# Nanobody variants at a helix-and-loop surface of ribosomal protein eL30

The surface covered by the binder combines helical segments with an adjoining loop, and is largely nonpolar apart from features such as an exposed glutamate. It belongs to the large ribosomal subunit protein eL30 from Desulfurococcaceae, and the binder is a 115-residue nanobody (VHH). All structures and binding effects described here are predicted by computation, and none is measured in a laboratory.

Target sequence: MSTATVELVKAIQTLGKTGQYKIGFNQSKKLVMLGKAKAAVIAANAPPHVKRDLKYYAKLSNIPVIEFPGTNFELGALIGKPFGVSSMVIIDPGQSNILDLAREVSGNE

Starting binder sequence: QLQLVESGGGLVQAGGSMRLSCAASRNIETITVGWHRQAPGKQRELVAKIFSSGGDYADSVKGRFTISRDNTKNTVYLQMNSLKVEDTAVYYCAADDFMEGKTYWGQGTQVTVSS

The predicted pose of the binder on its target:
């Protein structure tokens, strides 16, 4: 059993319940470019251009990118949406340790 | 290393109802579990899947089938209502562990809908 996967799944659920986030590629890109996003989260099956562009803008804004290993189906379900979520950005983690996990993924590989 | 055991299949008249169960050998809280079916002469198709509180359905079964799960029993259910002859198939339970990149399959259970 992967402890890291369980921790990430729970962190995203807590973010969905207690935090502030925005979903969708256009909103994610805008908020990253405006410096309002603290991290980006990208589903494993996000379209290639979404992955490429958000990683690019996140690098320019010096924020971490979390590559969620599940699909847009699992990511949407974790934050309580009835639809798939290919990308999202975190505005306020709330009670979630998601930003701590994001630093570990980005910094340590 | 995940075992899946389907149950609940059988013969039912069109318009009837049936509930399938898929019991997993370990905790499924972080695993996507789904039901697939294969009718004679056709390819296996996804019917419904569930992860956390979110479910997704094939268009052909929307409004008639409901997928649910009980994490305390490590079991996923497929409630099938308003059954049609076209629903006749072998139904397979599948579990996708996206961190392992593996899909686990059950043995299948026959559902036959008679007119």
């Amino acid at each position: 059993m992967s402890t890291a996967t369980v921790e990430l799944v729970k962190a995203i659920q807590t973010l969905g319940k207690t935090g502030q986030y925005k979903i969708g590629f256009n909103q994610s890109k805008k908020l990253v470019m405006l410096g309002k996003a603290k991290a980006a989260v990208i589903a494993a099956n996000a379209p290639p251009h979404v992955k490429r562009d958000l990683k690019y803008y996140a690098k320019l804004s010096n924020i971490p990118v979390i590559e969620f290993p599940g699909t847009n189906f699992e990511l949407g379900a974790l934050i309580g949406k009835p639809f798939g979520v290919s990308s999202m950005v975190i505005i306020d983690p709330g009670q979630s340790n998601i930003l701590d996990l994001a630093r570990e993924v980005s910094g340590n590989e | 290393q995940l075992q899946l055991v389907e149950s609940g299949g059988g013969l039912v008249q069109a318009g009837g109802s049936m509930r399938l169960s898929c019991a997993a050998s370990r905790n499924i809280e972080t695993i996507t579990v789904g039901w697939h079916r294969q009718a004679p002469g056709k390819q296996r198709e996804l019917v419904a899947k569930i992860f956390s509180s979110g479910g997704d359905y094939a268009d052909s079964v929307k409004g008639r089938f409901t997928i649910s799960r009980d994490n305390t029993k490590n079991t996923v259910y497929l409630q099938m209502n308003s059954l049609k002859v076209e629903d006749t198939a072998v139904y397979y339970c599948a579990a996708d562990d996206f961190m392992e990149g593996k899909t686990y399959w059950g043995q299948g259970t026959q559902v036959t809908v008679s007119s």

Numbering is sequential along each chain and follows no antibody scheme. At the start, binder residues Thr32 in CDR1 and Lys49, Phe51 and Asp56 in CDR2 surround target Phe73, while Phe98 and Met99 in CDR3 lie against target Pro69 and nearby residues. Each mutant makes one change to the incumbent, the best design so far, and is compared with it.

## CDR2 and CDR3 on the helix and its adjoining loop

Against the target, the S52L mutant is predicted to perform better than the starting design. Binder Ser52 only grazes target Gln13 and Ala77, whereas leucine rests against Ala77 and Leu78, plausibly burying more of this nonpolar patch. Binder Phe98 also gains contact with target Val9. S52L is carried forward.

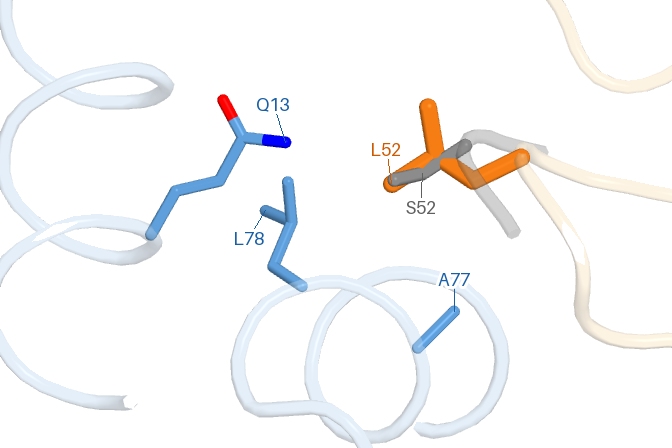
S52L beside target Gln13, Ala77 and Leu78, with the old side chain in gray, the new one in orange and target residues in blue. Throughout, dashed lines are the polar contacts of just the one model drawn; the description keeps to bonds found in a majority of the models.

F98V is expected to leave the binder holding the target far less tightly. In the incumbent, the ring of binder Phe98 spans target Val9, Phe68, Pro69, Gly70 and Glu74. The mutant has no reliable bound arrangement, perhaps because valine is too short to bridge these residues. Phe98 stays.

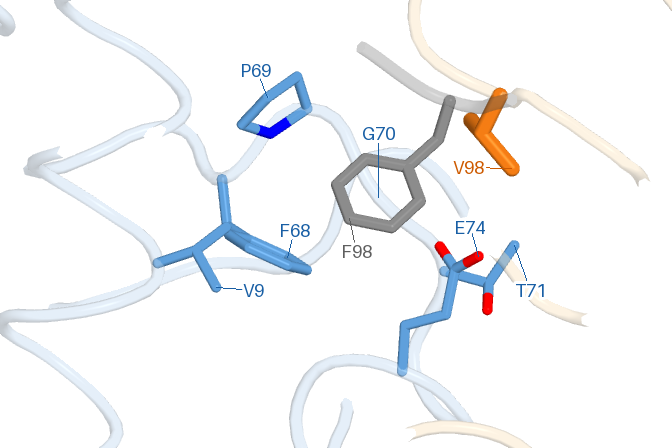
F98V among target Val9, Phe68, Pro69, Gly70 and Glu74.

## Around target Phe73 and Glu74

With D56I, the modelled complex seems about as tightly bound as the incumbent. Aspartate and isoleucine at this CDR2 position both touch target Phe73, so trading a charge for a nonpolar group of similar size apparently adds little. The change is not kept.

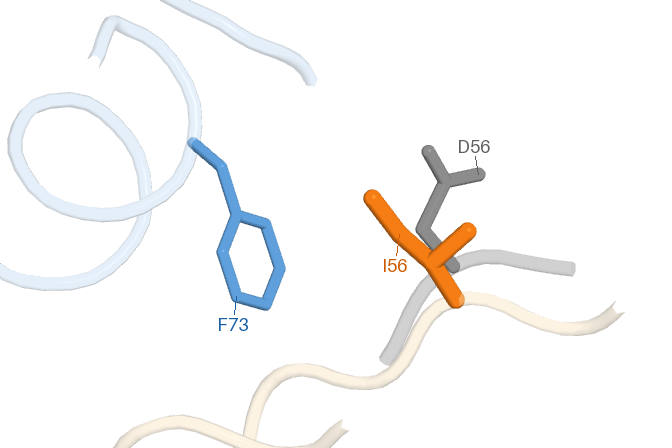
D56I next to target Phe73.

Applied to this binder, T32S is predicted to be highly detrimental to binding. Serine keeps the hydrogen bond to target Glu74 and lies against that residue, but loses threonine's contact with target Phe73. Binder Phe98 also loses touch with target Val9. The methyl group of Thr32 probably supplies packing that the hydrogen bond cannot replace, and threonine is retained.

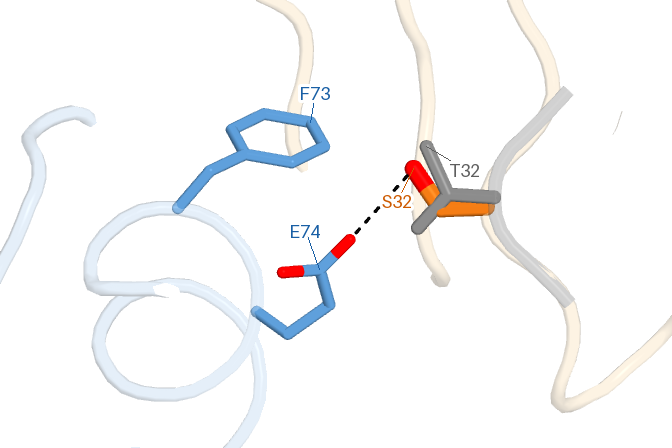
T32S with target Phe73 and Glu74.

The D56W mutant outperforms the incumbent in predicted binding. Like the aspartate it replaces, binder Trp56 contacts target Phe73, so no new partner accounts for the gain. A broad indole ring may cover the target's aromatic ring more fully than either aspartate or isoleucine can. The incumbent becomes S52L+D56W.

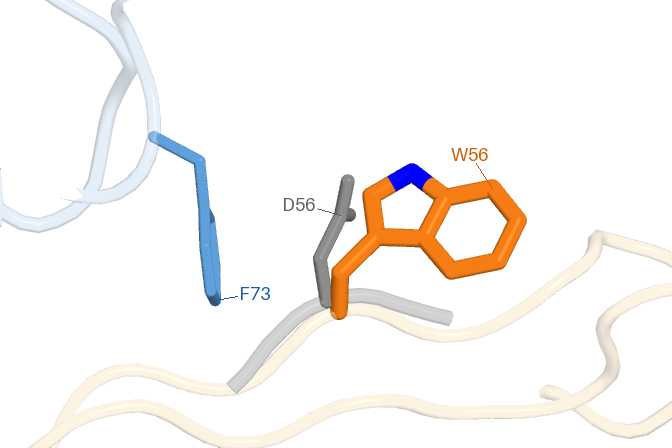
D56W next to target Phe73.

## The flanks at target Leu78 and Pro69

L52I probably leaves the binder much less tightly attached, according to the computation. Binder Leu52 now rests on target Leu78, and the isoleucine mutant cannot be placed on the target with confidence. The two side chains match in size and are both nonpolar, which suggests that branching next to the backbone fits poorly here. Leu52 remains.

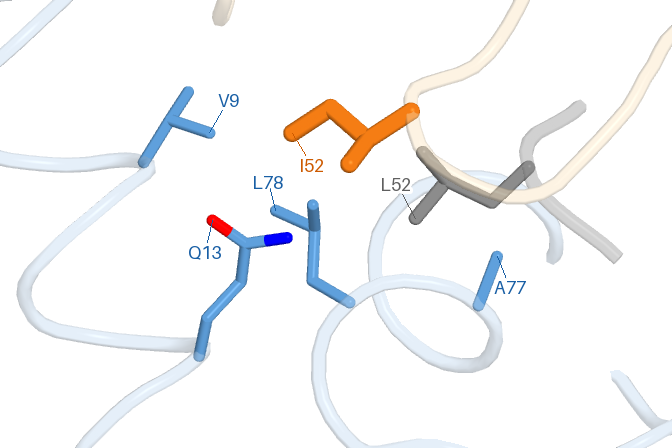
L52I near target Val9, Gln13, Ala77 and Leu78.

With F98W, the computed complex seems about as firmly bound as before. Tryptophan reaches the same target residues as phenylalanine: Val9, Phe68, Pro69, Gly70 and Glu74. Binder Asp96 also comes close to the similarly negative target Glu74, which might offset any benefit of the larger ring. The site appears to accept either aromatic residue, and the incumbent keeps Phe98.

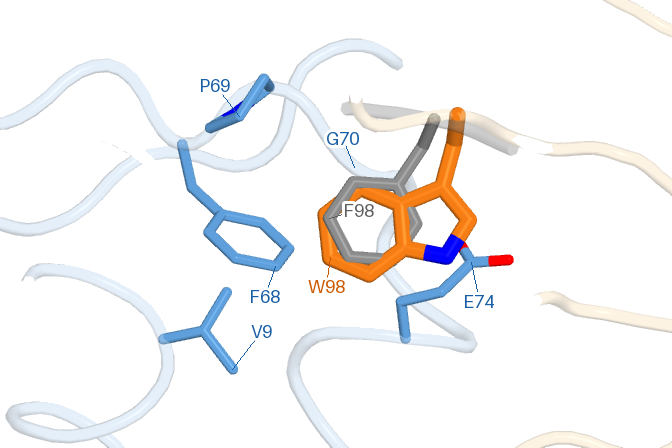
F98W among target Val9, Phe68, Pro69, Gly70 and Glu74.

## The CDR2 face over target Phe73

K49D is predicted to be very harmful to binding. Binder Lys49 lies against target Phe73, whereas the aspartate mutant yields no dependable complex. Lysine can offer an aromatic ring both a long hydrocarbon stem and a positive charge, and aspartate's lack of either may explain the loss. The change is discarded.

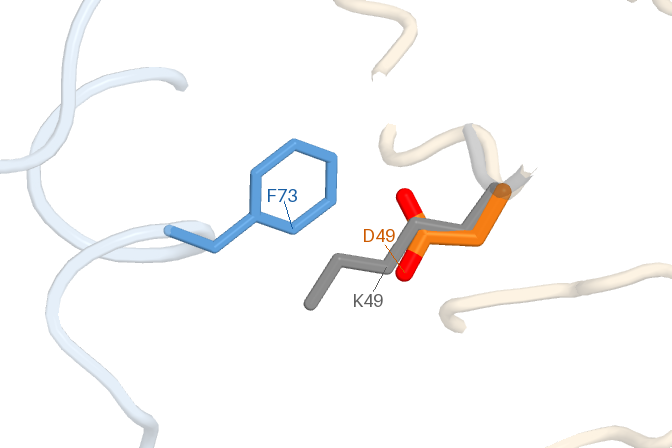
K49D overlaid on the incumbent's pose, beside target Phe73.

Against the target, the F51K mutant is computed to perform far worse than the incumbent. Binder Phe51 covers Phe73, Glu74, Ala77 and Leu78 along the target helix. With lysine, no convincing binding mode emerges, despite the chance of pairing with Glu74. A flexible, charged chain is probably a poor substitute for a ring on this mostly nonpolar face, and Phe51 stays.

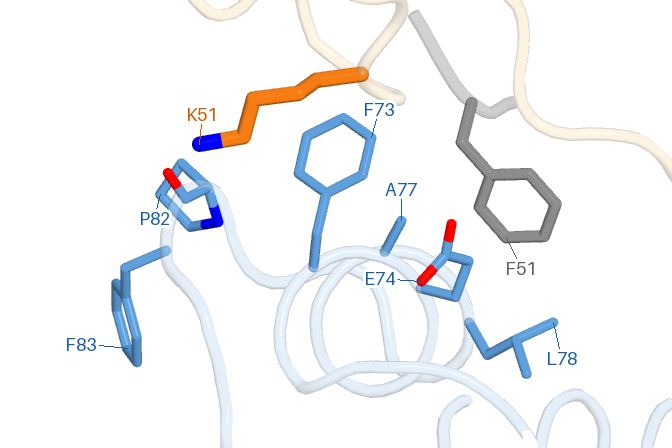
F51K overlaid on the incumbent's pose, with target Phe73, Glu74, Ala77 and Leu78.

## Nonpolar contacts on the loop and helix

F98M is expected to leave the binder with a much weaker hold. Methionine preserves the contacts of binder Phe98 with target Phe68, Pro69 and Gly70, but gives up Val9 and Glu74. Taken with the valine and tryptophan mutants, this suggests that the site needs the breadth of a ring as well as nonpolar character. The incumbent is unchanged.

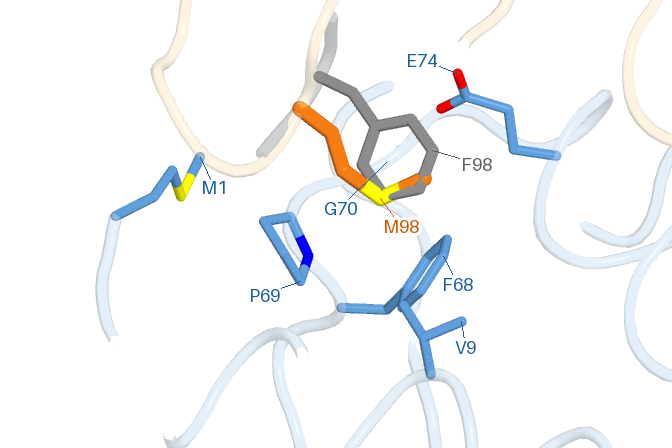
F98M among target Met1, Val9, Phe68, Pro69, Gly70 and Glu74.

With L52S, the modelled complex seems far more loosely bound. Restoring the starting serine removes the leucine that meets target Leu78, and the binder's placement becomes uncertain. This supports a packing role for Leu52, which is kept, although the contacts do not explain why serine allows a defined complex in the starting design and not here.

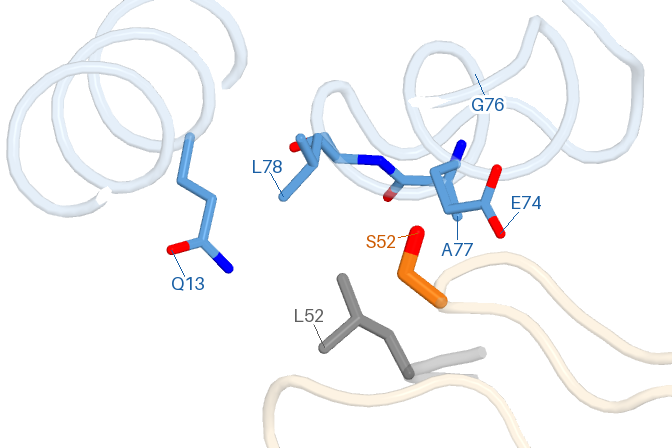
L52S overlaid on the incumbent's pose, near target Gln13, Ala77 and Leu78.

Applied to the incumbent, K49V is predicted to be strongly detrimental. Binder Lys49 touches target Phe73, but no trustworthy arrangement is found with valine. Since valine is uncharged, the earlier loss with aspartate need not reflect negative charge alone: both replacements shorten the side chain and remove its positive charge. Lys49 is retained.

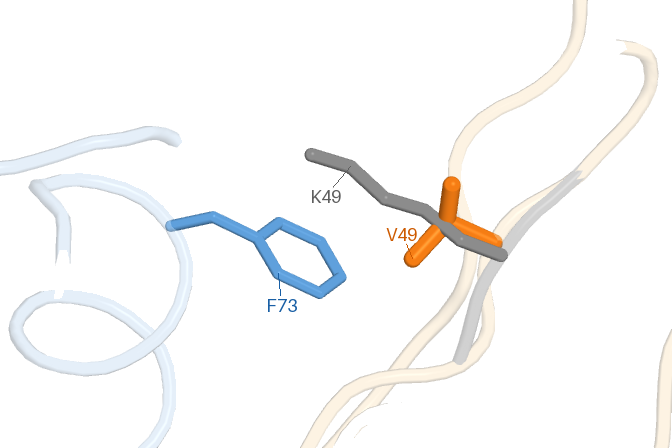
K49V overlaid on the incumbent's pose, beside target Phe73.

## CDR1 and the target helices

The T32I mutant falls far below the incumbent in predicted binding. Binder Thr32 both touches target Phe73 and hydrogen-bonds to Glu74, while the mutant has no well-defined position on the target. Isoleucine is bulkier and lacks the hydroxyl, and either difference could be responsible. Thr32 stays.

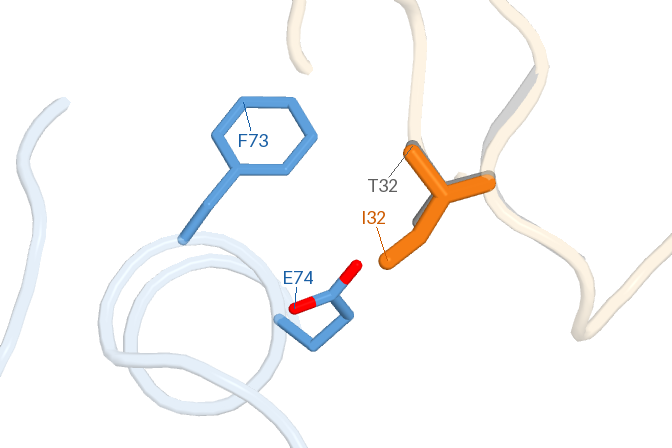
T32I overlaid on the incumbent's pose, with target Phe73 and Glu74.

T30Y is expected to leave the binder gripping the target more tightly. Binder Thr30 makes no consistent target contact, whereas tyrosine lies against target Val9 and Gln13 and hydrogen-bonds to Gln13. A long aromatic side chain with a polar tip seems well suited to this helix, where nonpolar and polar residues sit one turn apart. The incumbent becomes T30Y+S52L+D56W.

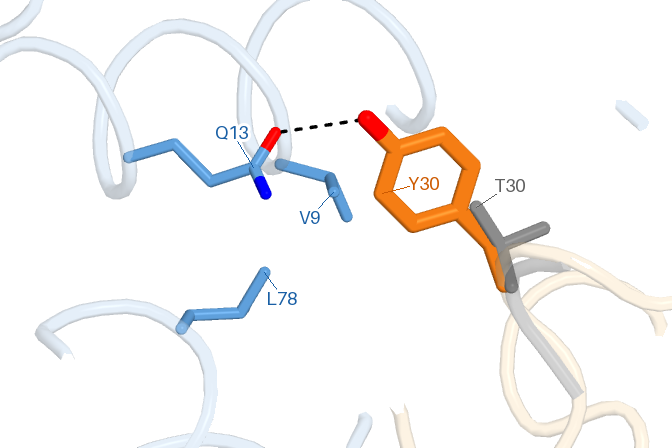
T30Y near target Val9, Gln13 and Leu78.

## Packing between CDR2 and target Phe73

With K49Y, the computed complex seems much more loosely bound. Tyrosine contacts target Phe73 as lysine does, but binder Thr32 loses its own contact with that ring. The bulkier residue may disturb the packing around Phe73, and the missing positive charge may also matter. The change is not adopted.

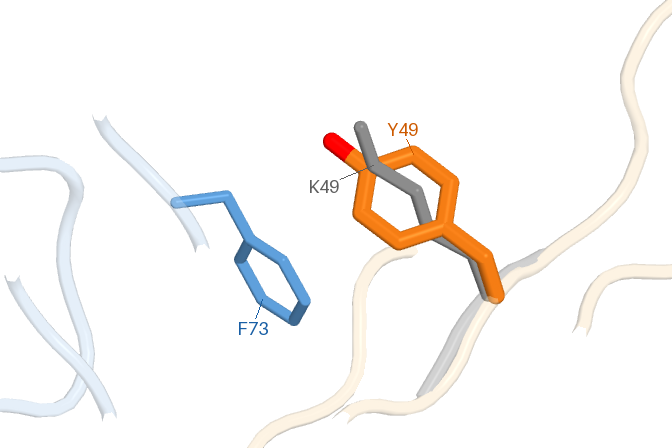
K49Y next to target Phe73.

In this binder, F51I is predicted to be severely damaging to binding. The phenylalanine spans target Phe73, Glu74, Ala77 and Leu78, whereas the isoleucine mutant gives no credible bound structure. Because a nonpolar replacement fares badly just as lysine does, the size and flat shape of the ring probably count. Phe51 remains.

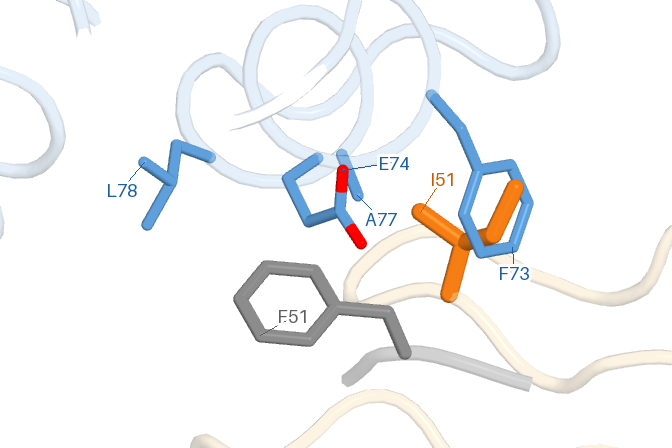
F51I overlaid on the incumbent's pose, with target Phe73, Glu74, Ala77 and Leu78.

## The interface as a whole

The best design is T30Y+S52L+D56W. It is predicted to bind far better than the starting design, and its interface is modelled with confidence.

Final binder sequence: QLQLVESGGGLVQAGGSMRLSCAASRNIEYITVGWHRQAPGKQRELVAKIFLSGGWYADSVKGRFTISRDNTKNTVYLQMNSLKVEDTAVYYCAADDFMEGKTYWGQGTQVTVSS

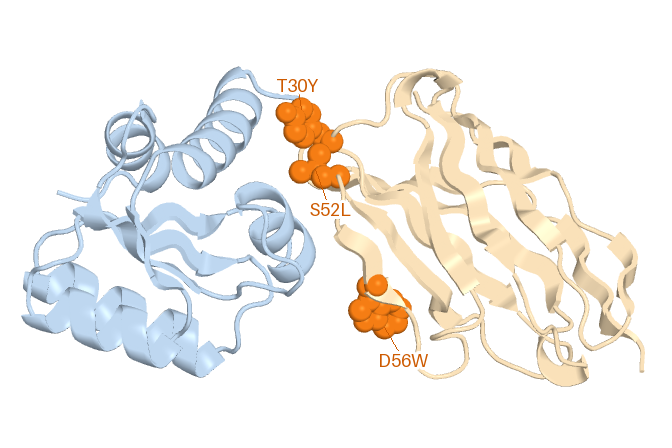
The whole final complex, with the target in pale blue, the binder in pale orange and the side chains that differ from the start as orange spheres.

The predictions favor a binder that encloses target Phe73 with four kinds of side chain: a long, positive lysine at position 49, a flat phenylalanine at 51, a broad tryptophan at 56, and a threonine at 32 that also hydrogen-bonds to target Glu74. Around this core, they favor leucine at binder position 52 against target Leu78, tyrosine at 30 reaching target Val9 and Gln13, and phenylalanine or tryptophan at 98 across the target's Pro69 loop. Binder Met99 and Glu100 add contacts near the target's N-terminus, but no mutant tests them.

The changes to avoid, on these predictions, are replacing the ring at binder position 51 or 98 with a nonaromatic chain, removing the methyl or hydroxyl of Thr32, exchanging Lys49 for a short residue or tyrosine, and putting serine or isoleucine at 52. Nonpolar character alone does not appear sufficient on this surface, where the favored side chains also have the reach and shape to fit their partners.